# Redesigning a Minibinder Against a VapC-Family Toxin

## The surface and the starting point

The surface covered by the binder is largely greasy, built mainly from target helices and edged with loops. Charged side chains fringe it, mostly acidic on one side, with a few lysines elsewhere. The target is a type II toxin-antitoxin system VapC family toxin from Cyanophyceae; toxins of this family are typically ribonucleases. Every structure and every binding outcome described here was computed, and none was measured.

Target sequence: MNAIVVDTHAIVWYFLQSKKLSAPALTAIDNADSVYLAAISVIEIIYLQEKGKIPEVALQRLNQALADSHTSWLVMPLTIEIAQSIMQIPRNIVPEMADRIIAATAFYLSLPLVTCDSKIHSVNMQIIW

Starting design, a 63-residue minibinder: GLSKEQKFFIGLQLLAKATTAEELREILAEYIPDYEEMFDEKEERRKRRRRENGDDDFDFDFN

Computed backbone of the complex, before any changes:
């Protein structure tokens, strides 16, 4: 019933138990019936781990959550409908394609996006931070 | 064979079903082998914006 979409920063900070994750974001993730992430965020987390920017345990915990059918964590694939919705995310507001795909996922599903990026407020989307 | 764009879309669909790190890495190697370049470019643009604008771009900080 209650679903949210999370961006890459929120995922990493959640699984690292980082204080950089805001209290509203943590509460939203812990209380959601479904926590969706875009597949592109999985790729970004692999990249960050291989560059040594985040510890391997972040990816390990994400994988554990995705493998466990009892958790709320689900990967949303890039469907044709979501891909078409990328056009609704202005490039001058969200210049990076990975970030546009994440925003388009939330936009298409009409779900709140958990993100610390304040510039996304100019897109007609519900933001949690 | 499949085009780069076709492989990208297939790779993202397969990643949605993957459950282990090994499976994820195998999908990336087959379908999106240039993902590193994509995110290297994102990082370079982030660094440039920080130098030019003083914006609060988030860095990952796990300490």
């Amino acid at each position: 019933m209650n679903a949210i979409v999370v961006d890459t920063h929120a995922i990493v900070w959640y699984f690292l138990q980082s204080k950089k994750l805001s209290a509203p974001a943590l509460t939203a993730i812990d209380n959601a019936d479904s926590v969706y992430l875009a597949a592109i965020s999985v790729i970004e987390i692999i990249y960050l781990q291989e560059k040594g920017k985040i510890p391997e345990v972040a990816l390990q915990r994400l994988n554990q959550a995705l493998a466990d059918s009892h958790t709320s964590w689900l990967v949303m694939p890039l469907t044709i409908e979501i891909a078409q919705s990328i056009m609704q995310i202005p490039r001058n507001i969200v210049p990076e394609m990975a970030d546009r795909i994440i925003a388009a996922t939330a936009f298409y599903l009409s779900l709140p996006l958990v993100t610390c990026d304040s510039k996304i407020h100019s897109v007609n989307m519900q933001i949690i931070w | 064979g499949l085009s780069k764009e076709q492989k990208f879309f297939i790779g993202l669909q397969l990643l949605a079903k993957a459950t282990t790190a090994e499976e994820l890495r195998e999908i990336l190697a087959e379908y999106i082998p240039d993902y590193e370049e994509m995110f290297d470019e994102k990082e370079e643009r982030r660094k440039r914006r920080r130098r030019e604008n003083g914006d609060d771009d988030f860095d990952f900080d796990f300490n």

In the starting model, binder residues F8, F9, L12, L15 and A16 on helix 1 covered target residues that included I40, I43, P77 and L78. From helix 2, L24 and L28 reached the target's V42, I43 and I46. Helix 3 supplied Y35 and F39 beside the target's Y47, then a charged stretch facing its E44, E96 and D99. The phenylalanine-rich tail lay near the target's H9 and W13. The starting design was the first reference, and each mutation was made on the reference of its moment.

## Round 1: R46Q

R46Q on binder helix 3 ranked about level with the reference in silico, so the reference stayed unchanged. Neither the arginine nor the glutamine held a lasting contact with the target. A neighboring salt bridge, from binder R49 to the target's E96, disappeared from the model, with no clear effect on the ranking. The likely reason for the small change is that this side chain was doing little at the interface.

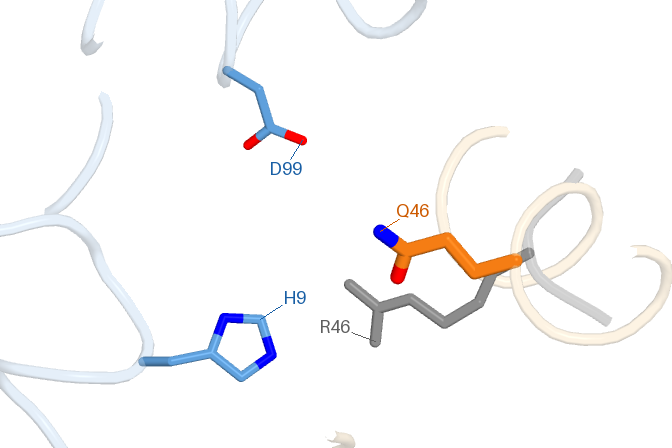
R46Q on the binder, with target residues H9 and D99; the old side chain is gray, the new one orange and the target blue. These views use one predicted model apiece and draw its polar contacts as dashes; a bond that most other predictions lack is treated as absent in the text.

## Round 2: K42N

K42N, also on helix 3, was a poorer predicted binder, and the reference was kept. The binder's lysine had formed salt bridges with the target's E44 and D99 and rested against E96. The asparagine variant gave no dependable model of the complex, so its new contacts are unknown. Asparagine is short and uncharged, and probably could not replace what the long, positive lysine offered beside three acids.

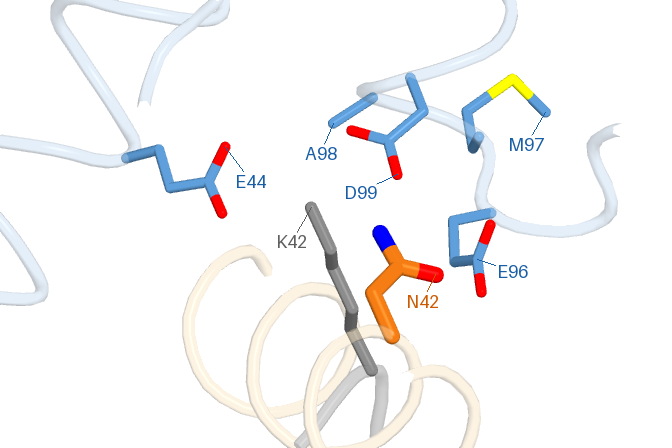
K42N on the binder, near target residues E44, E96, M97, A98 and D99.

## Round 3: R49Y

R49Y, one helical turn or so from the end of the charged stretch, was computed to be neither clearly better nor clearly worse. The reference therefore stood. The arginine's salt bridge with the target's E96 was lost, and the tyrosine made no stable contact in its place. That single charge pair seems to have contributed little to the predicted ranking, in keeping with its loss in round 1.

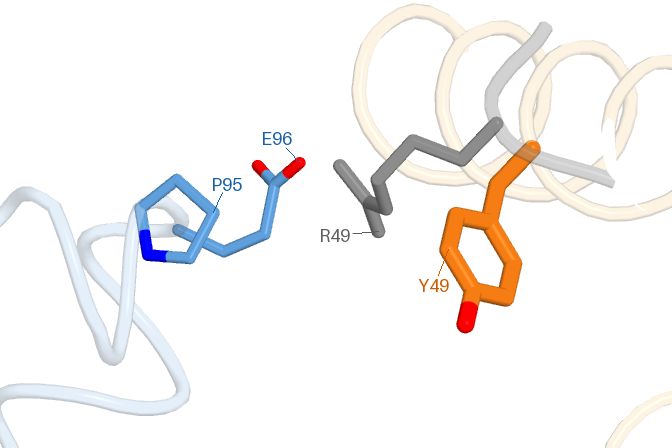
R49Y on the binder, beside target residues P95 and E96.

## Round 4: Y35F

Y35F underperformed in silico and was not carried forward. In the reference, binder Y35 lay against the target's I43, I46 and Y47 and hydrogen-bonded to its E50. Phenylalanine keeps the aromatic ring but lacks the hydroxyl, so it cannot make that hydrogen bond through its side chain. This may account for the drop, although the variant's own binding pose was too uncertain to check.

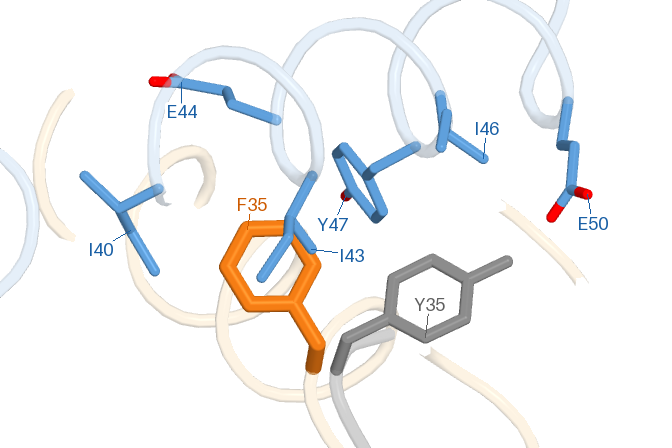
Y35F laid onto the earlier design's pose, with target residues I40, I43, E44, I46, Y47 and E50.

## Round 5: F60K

F60K, in the binder's tail, was expected to be a weaker binder, leaving the reference in place. The phenylalanine had nestled against the target's T8, H9 and L48. Lysine swaps a greasy aromatic ring for a flexible positive charge, a plausible mismatch for a pocket containing leucine. No trustworthy pose emerged for the variant, so where the lysine would go remains open.

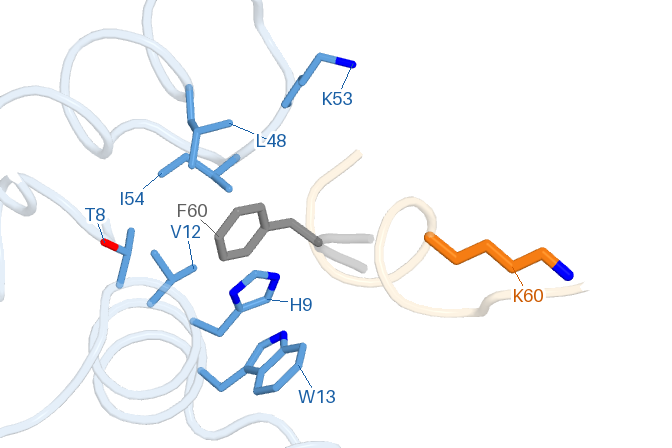
F60K laid onto the earlier design's pose, with target residues T8, H9, V12, W13, L48, K53 and I54.

## Round 6: L15Y

L15Y, on helix 1, ranked lower than the reference in silico and was set aside. Binder L15 had been in contact with the target's I43. Tyrosine is bulkier and carries a polar hydroxyl, which may suit this greasy spot poorly. The model of the variant was not settled enough to show which contacts changed.

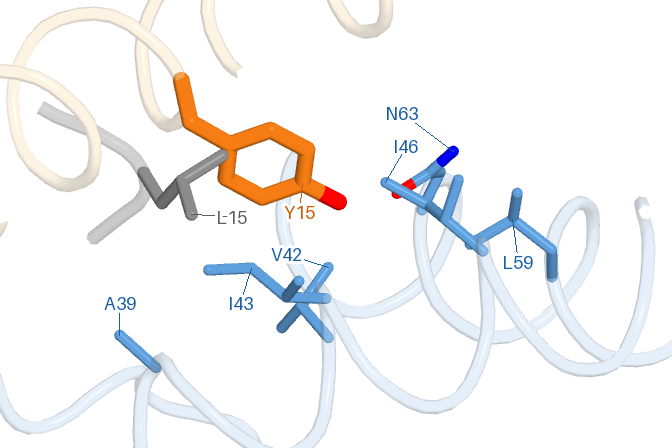
L15Y on the binder, with target residues A39, V42, I43, I46, L59 and N63.

## Round 7: L28N

L28N was computed to be strongly unfavorable, and the reference remained as before. On helix 2, the binder's L28 had pressed against two target isoleucines, I43 and I46. Asparagine is polar and smaller, so the likely cost is the loss of greasy contact where the target offers nothing but hydrocarbon. The variant yielded no reliable pose, so this rests on the leucine's contacts alone.

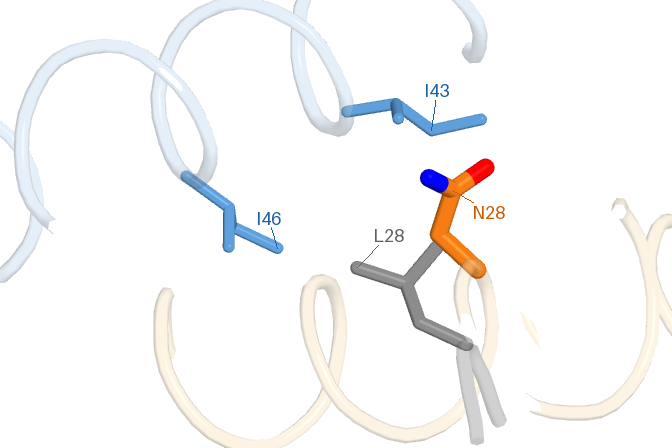
L28N laid onto the earlier design's pose, with target residues I43 and I46.

## Round 8: L15I

L15I was a far better predicted binder and became the new reference. Where L15 had touched only the target's I43, I15 met A39, V42 and I43. Elsewhere, binder Q13 gained a hydrogen bond to the backbone of the target's L78, R49 touched P95, and the backbone of F60 hydrogen-bonded to H9. Isoleucine stays greasy without tyrosine's extra bulk, which probably helps it fit here, though the size of the gain may also reflect those distant changes.

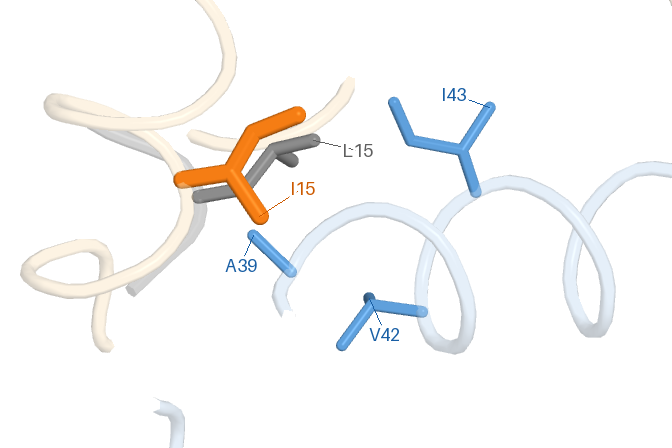
L15I on the binder, with target residues A39, V42 and I43.

## Round 9: Y35L

Y35L fell far below the reference in silico, so the L15I design was retained. Binder Y35 was still lying against the target's I43, I46 and Y47. Leucine is greasy but has neither ring nor hydroxyl, and losing both probably explains why it fared worse against its reference than phenylalanine did in round 4. The variant's pose was again unreliable.

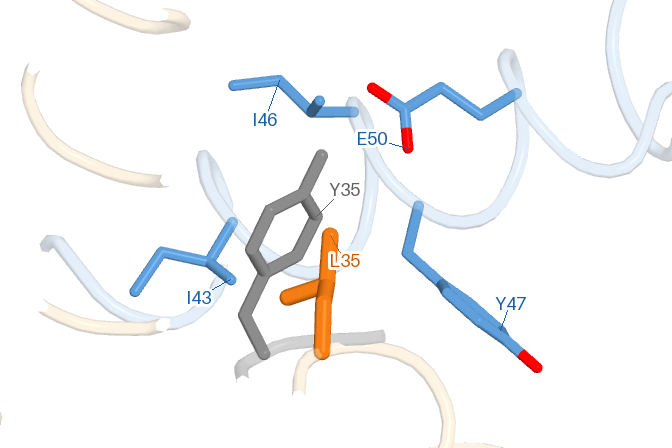
Y35L on the binder, with target residues I43, I46, Y47 and E50.

## Round 10: A16L

A16L was expected to be a much weaker binder and was dropped. The binder's small A16 sat against the target's V75 and P77. Leucine is just as greasy but considerably larger, so crowding is the likeliest problem. No credible pose was available to confirm it.

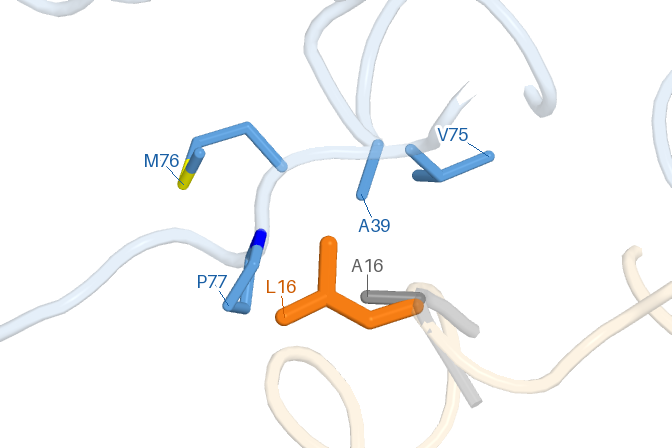
A16L laid onto the earlier design's pose, with target residues A39, V75, M76 and P77.

## Round 11: E43S

E43S ranked lower in silico, and the reference did not change. Binder E43 had made only light contact with the target's Y47 and K53; S43 kept a light touch on Y47 alone. Losing a negative charge near a lysine may have hurt. The tail also shifted, with some phenylalanine contacts gained and others lost, so the contacts do not settle the cause.

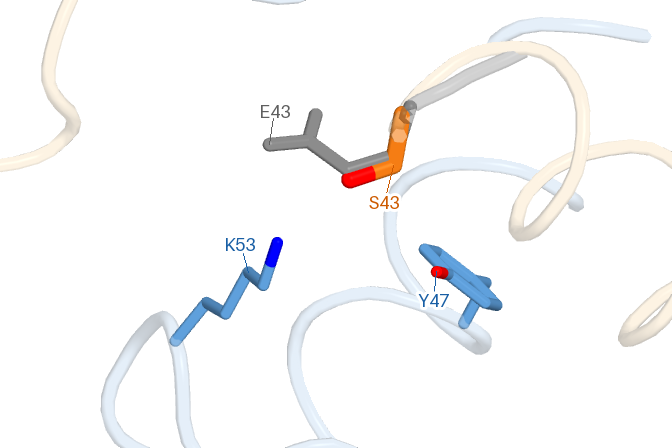
E43S on the binder, with target residues Y47 and K53.

## Round 12: K42I

K42I was computed to be favorable, and the design carrying it became the reference. The binder's lysine gave up its salt bridges to the target's E44 and D99, while I42 still rested on E96. Nearby, binder R46 formed a salt bridge with E44, which may have partly made up for the lost charge. Unlike the asparagine of round 2, isoleucine is also a sizable greasy side chain. Against this, several contacts of binder F62 disappeared, so the gain is only partly explained.

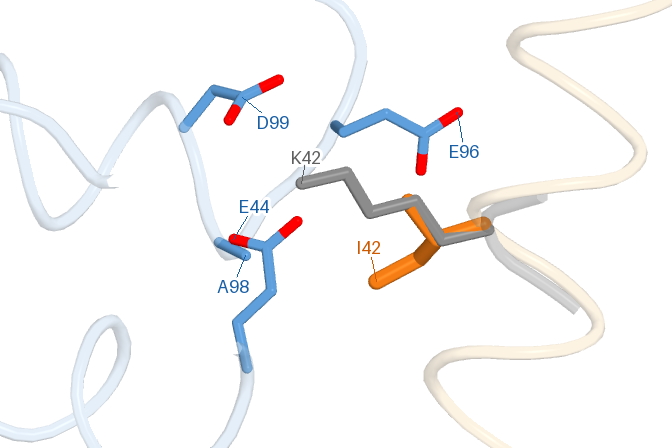
K42I on the binder, with target residues E44, E96, A98 and D99.

## Round 13: E36Q

E36Q was predicted to bind about as well as the reference, which was kept. In that model, binder E36 only grazed the target's Y47. Q36 hydrogen-bonded to the target's E50, as did binder Y35. Contacts in the phenylalanine tail were reshuffled at the same time. The new polar contacts brought no clear predicted benefit, and the model does not show why.

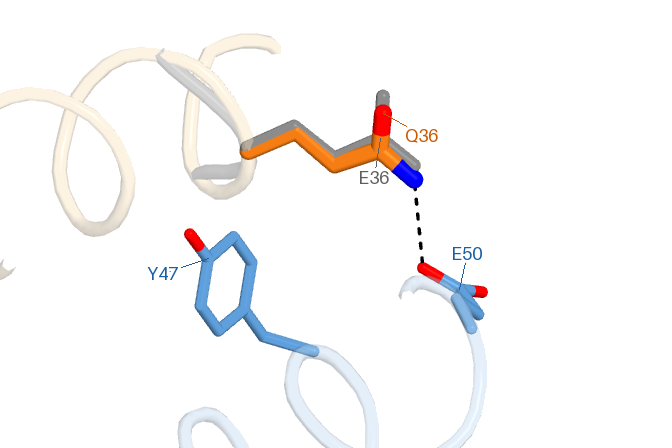
E36Q on the binder, with target residues Y47 and E50.

## Round 14: F9L

F9L changed the predicted ranking very little, and the reference was again retained. Binder F9 had covered the target's L78 and T79, whereas L9 made only slight contact with L78. Some contacts of binder L12, R25 and F62 went too. Since leucine is also greasy, it may preserve enough of the site's character, but the thinner contacts alone would have suggested a loss.

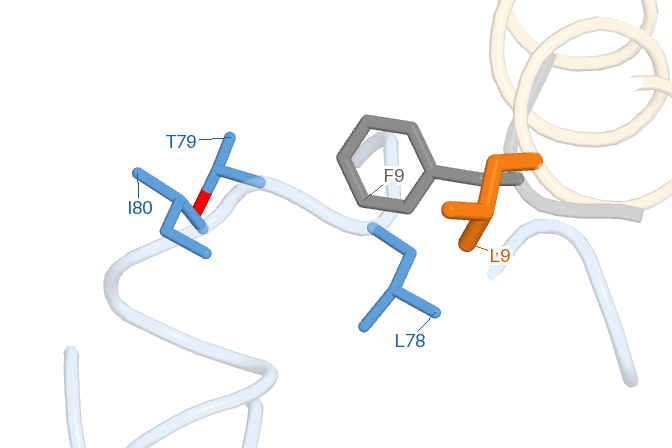
F9L on the binder, with target residues L78, T79 and I80.

## Round 15: L28I

L28I performed on a par with the reference in silico and was not adopted. The binder's leucine had touched the target's I43 and I46; isoleucine kept only I43. Both side chains are greasy and alike in size, which probably explains why this swap was tolerated when the asparagine of round 7 was not.

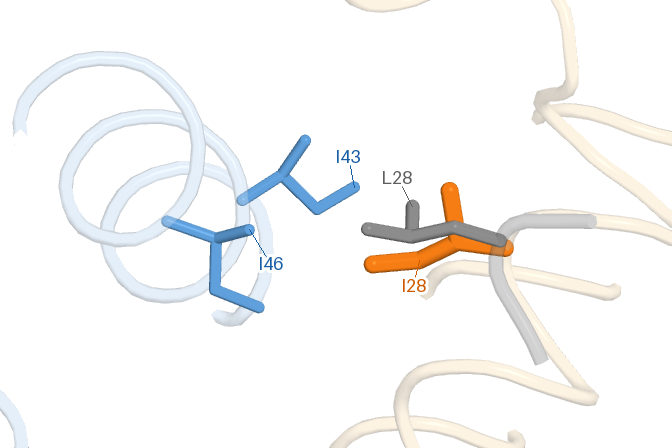
L28I on the binder, with target residues I43 and I46.

## Round 16: I42Y

I42Y was a poorer predicted binder, so isoleucine stayed at position 42. This came despite added contacts: Y42 touched the target's E96 and D99 and hydrogen-bonded to D99, while binder Y35 hydrogen-bonded to E50. The listed contacts do not explain the lower ranking. More contacts on paper did not mean stronger predicted binding.

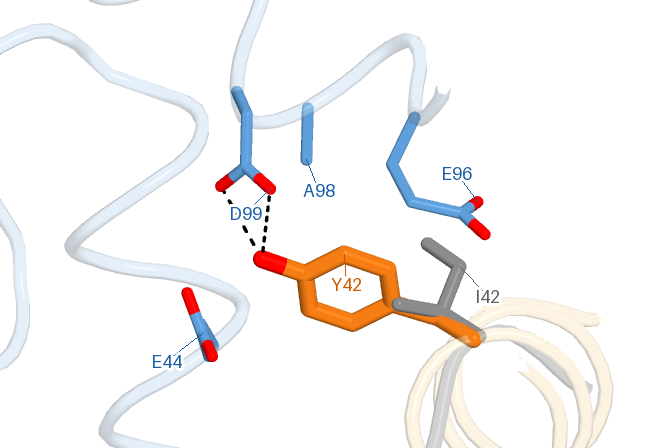
I42Y on the binder, with target residues E44, E96, A98 and D99.

## Round 17: L24Q

L24Q outperformed the reference in silico and replaced it. On helix 2, binder Q24 kept the leucine's contacts with the target's V42 and I46 and added a hydrogen bond to N63. That polar partner probably makes glutamine welcome here. Binder T19 also gained contact with L66, while L12 lost I43 and R25 lost its hydrogen bond to Q49.

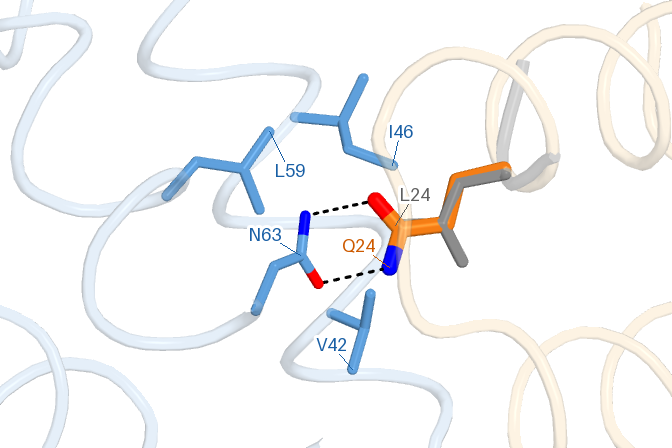
L24Q on the binder, with target residues V42, I46, L59 and N63.

## The final design

The best design overall was the one from round 17, carrying L15I + K42I + L24Q. It was predicted to be a far stronger binder than the starting design.

Final design: GLSKEQKFFIGLQLIAKATTAEEQREILAEYIPDYEEMFDEIEERRKRRRRENGDDDFDFDFN

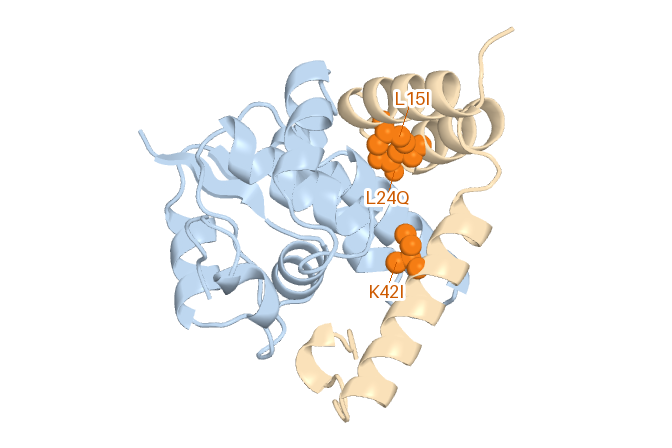
The whole final complex, with the target pale blue, the binder pale orange and the side chains that differ from the start shown as orange spheres.

## What this target wants from a binder

The predictions favor a greasy core facing the target's A39, V42, I43 and I46. Binder position 15 did best with isoleucine, while tyrosine ranked lower. Position 28 accepted leucine or isoleucine but not asparagine. Position 16, against V75 and P77, favored small alanine over leucine. Position 35 favored tyrosine: removing its hydroxyl was unfavorable, and removing the ring as well was strongly so.

Polar chemistry is best placed where it has a partner and keeps the greasy contacts, as Q24 did beside N63. At position 42, near the acids E44, E96 and D99, isoleucine outranked lysine, and asparagine and tyrosine each fell below the reference they replaced. Charge there is therefore not essential, though the reason isoleucine wins is uncertain. In the tail, phenylalanine at position 60 was favored over lysine, and glutamate at 43 over serine.

Positions 9, 36, 46 and 49 tolerated the single changes tried, each in the reference of its round. What to avoid, on these predictions, is polarity against the isoleucines, extra bulk at positions 15 and 16, and judging a mutation by its number of contacts alone.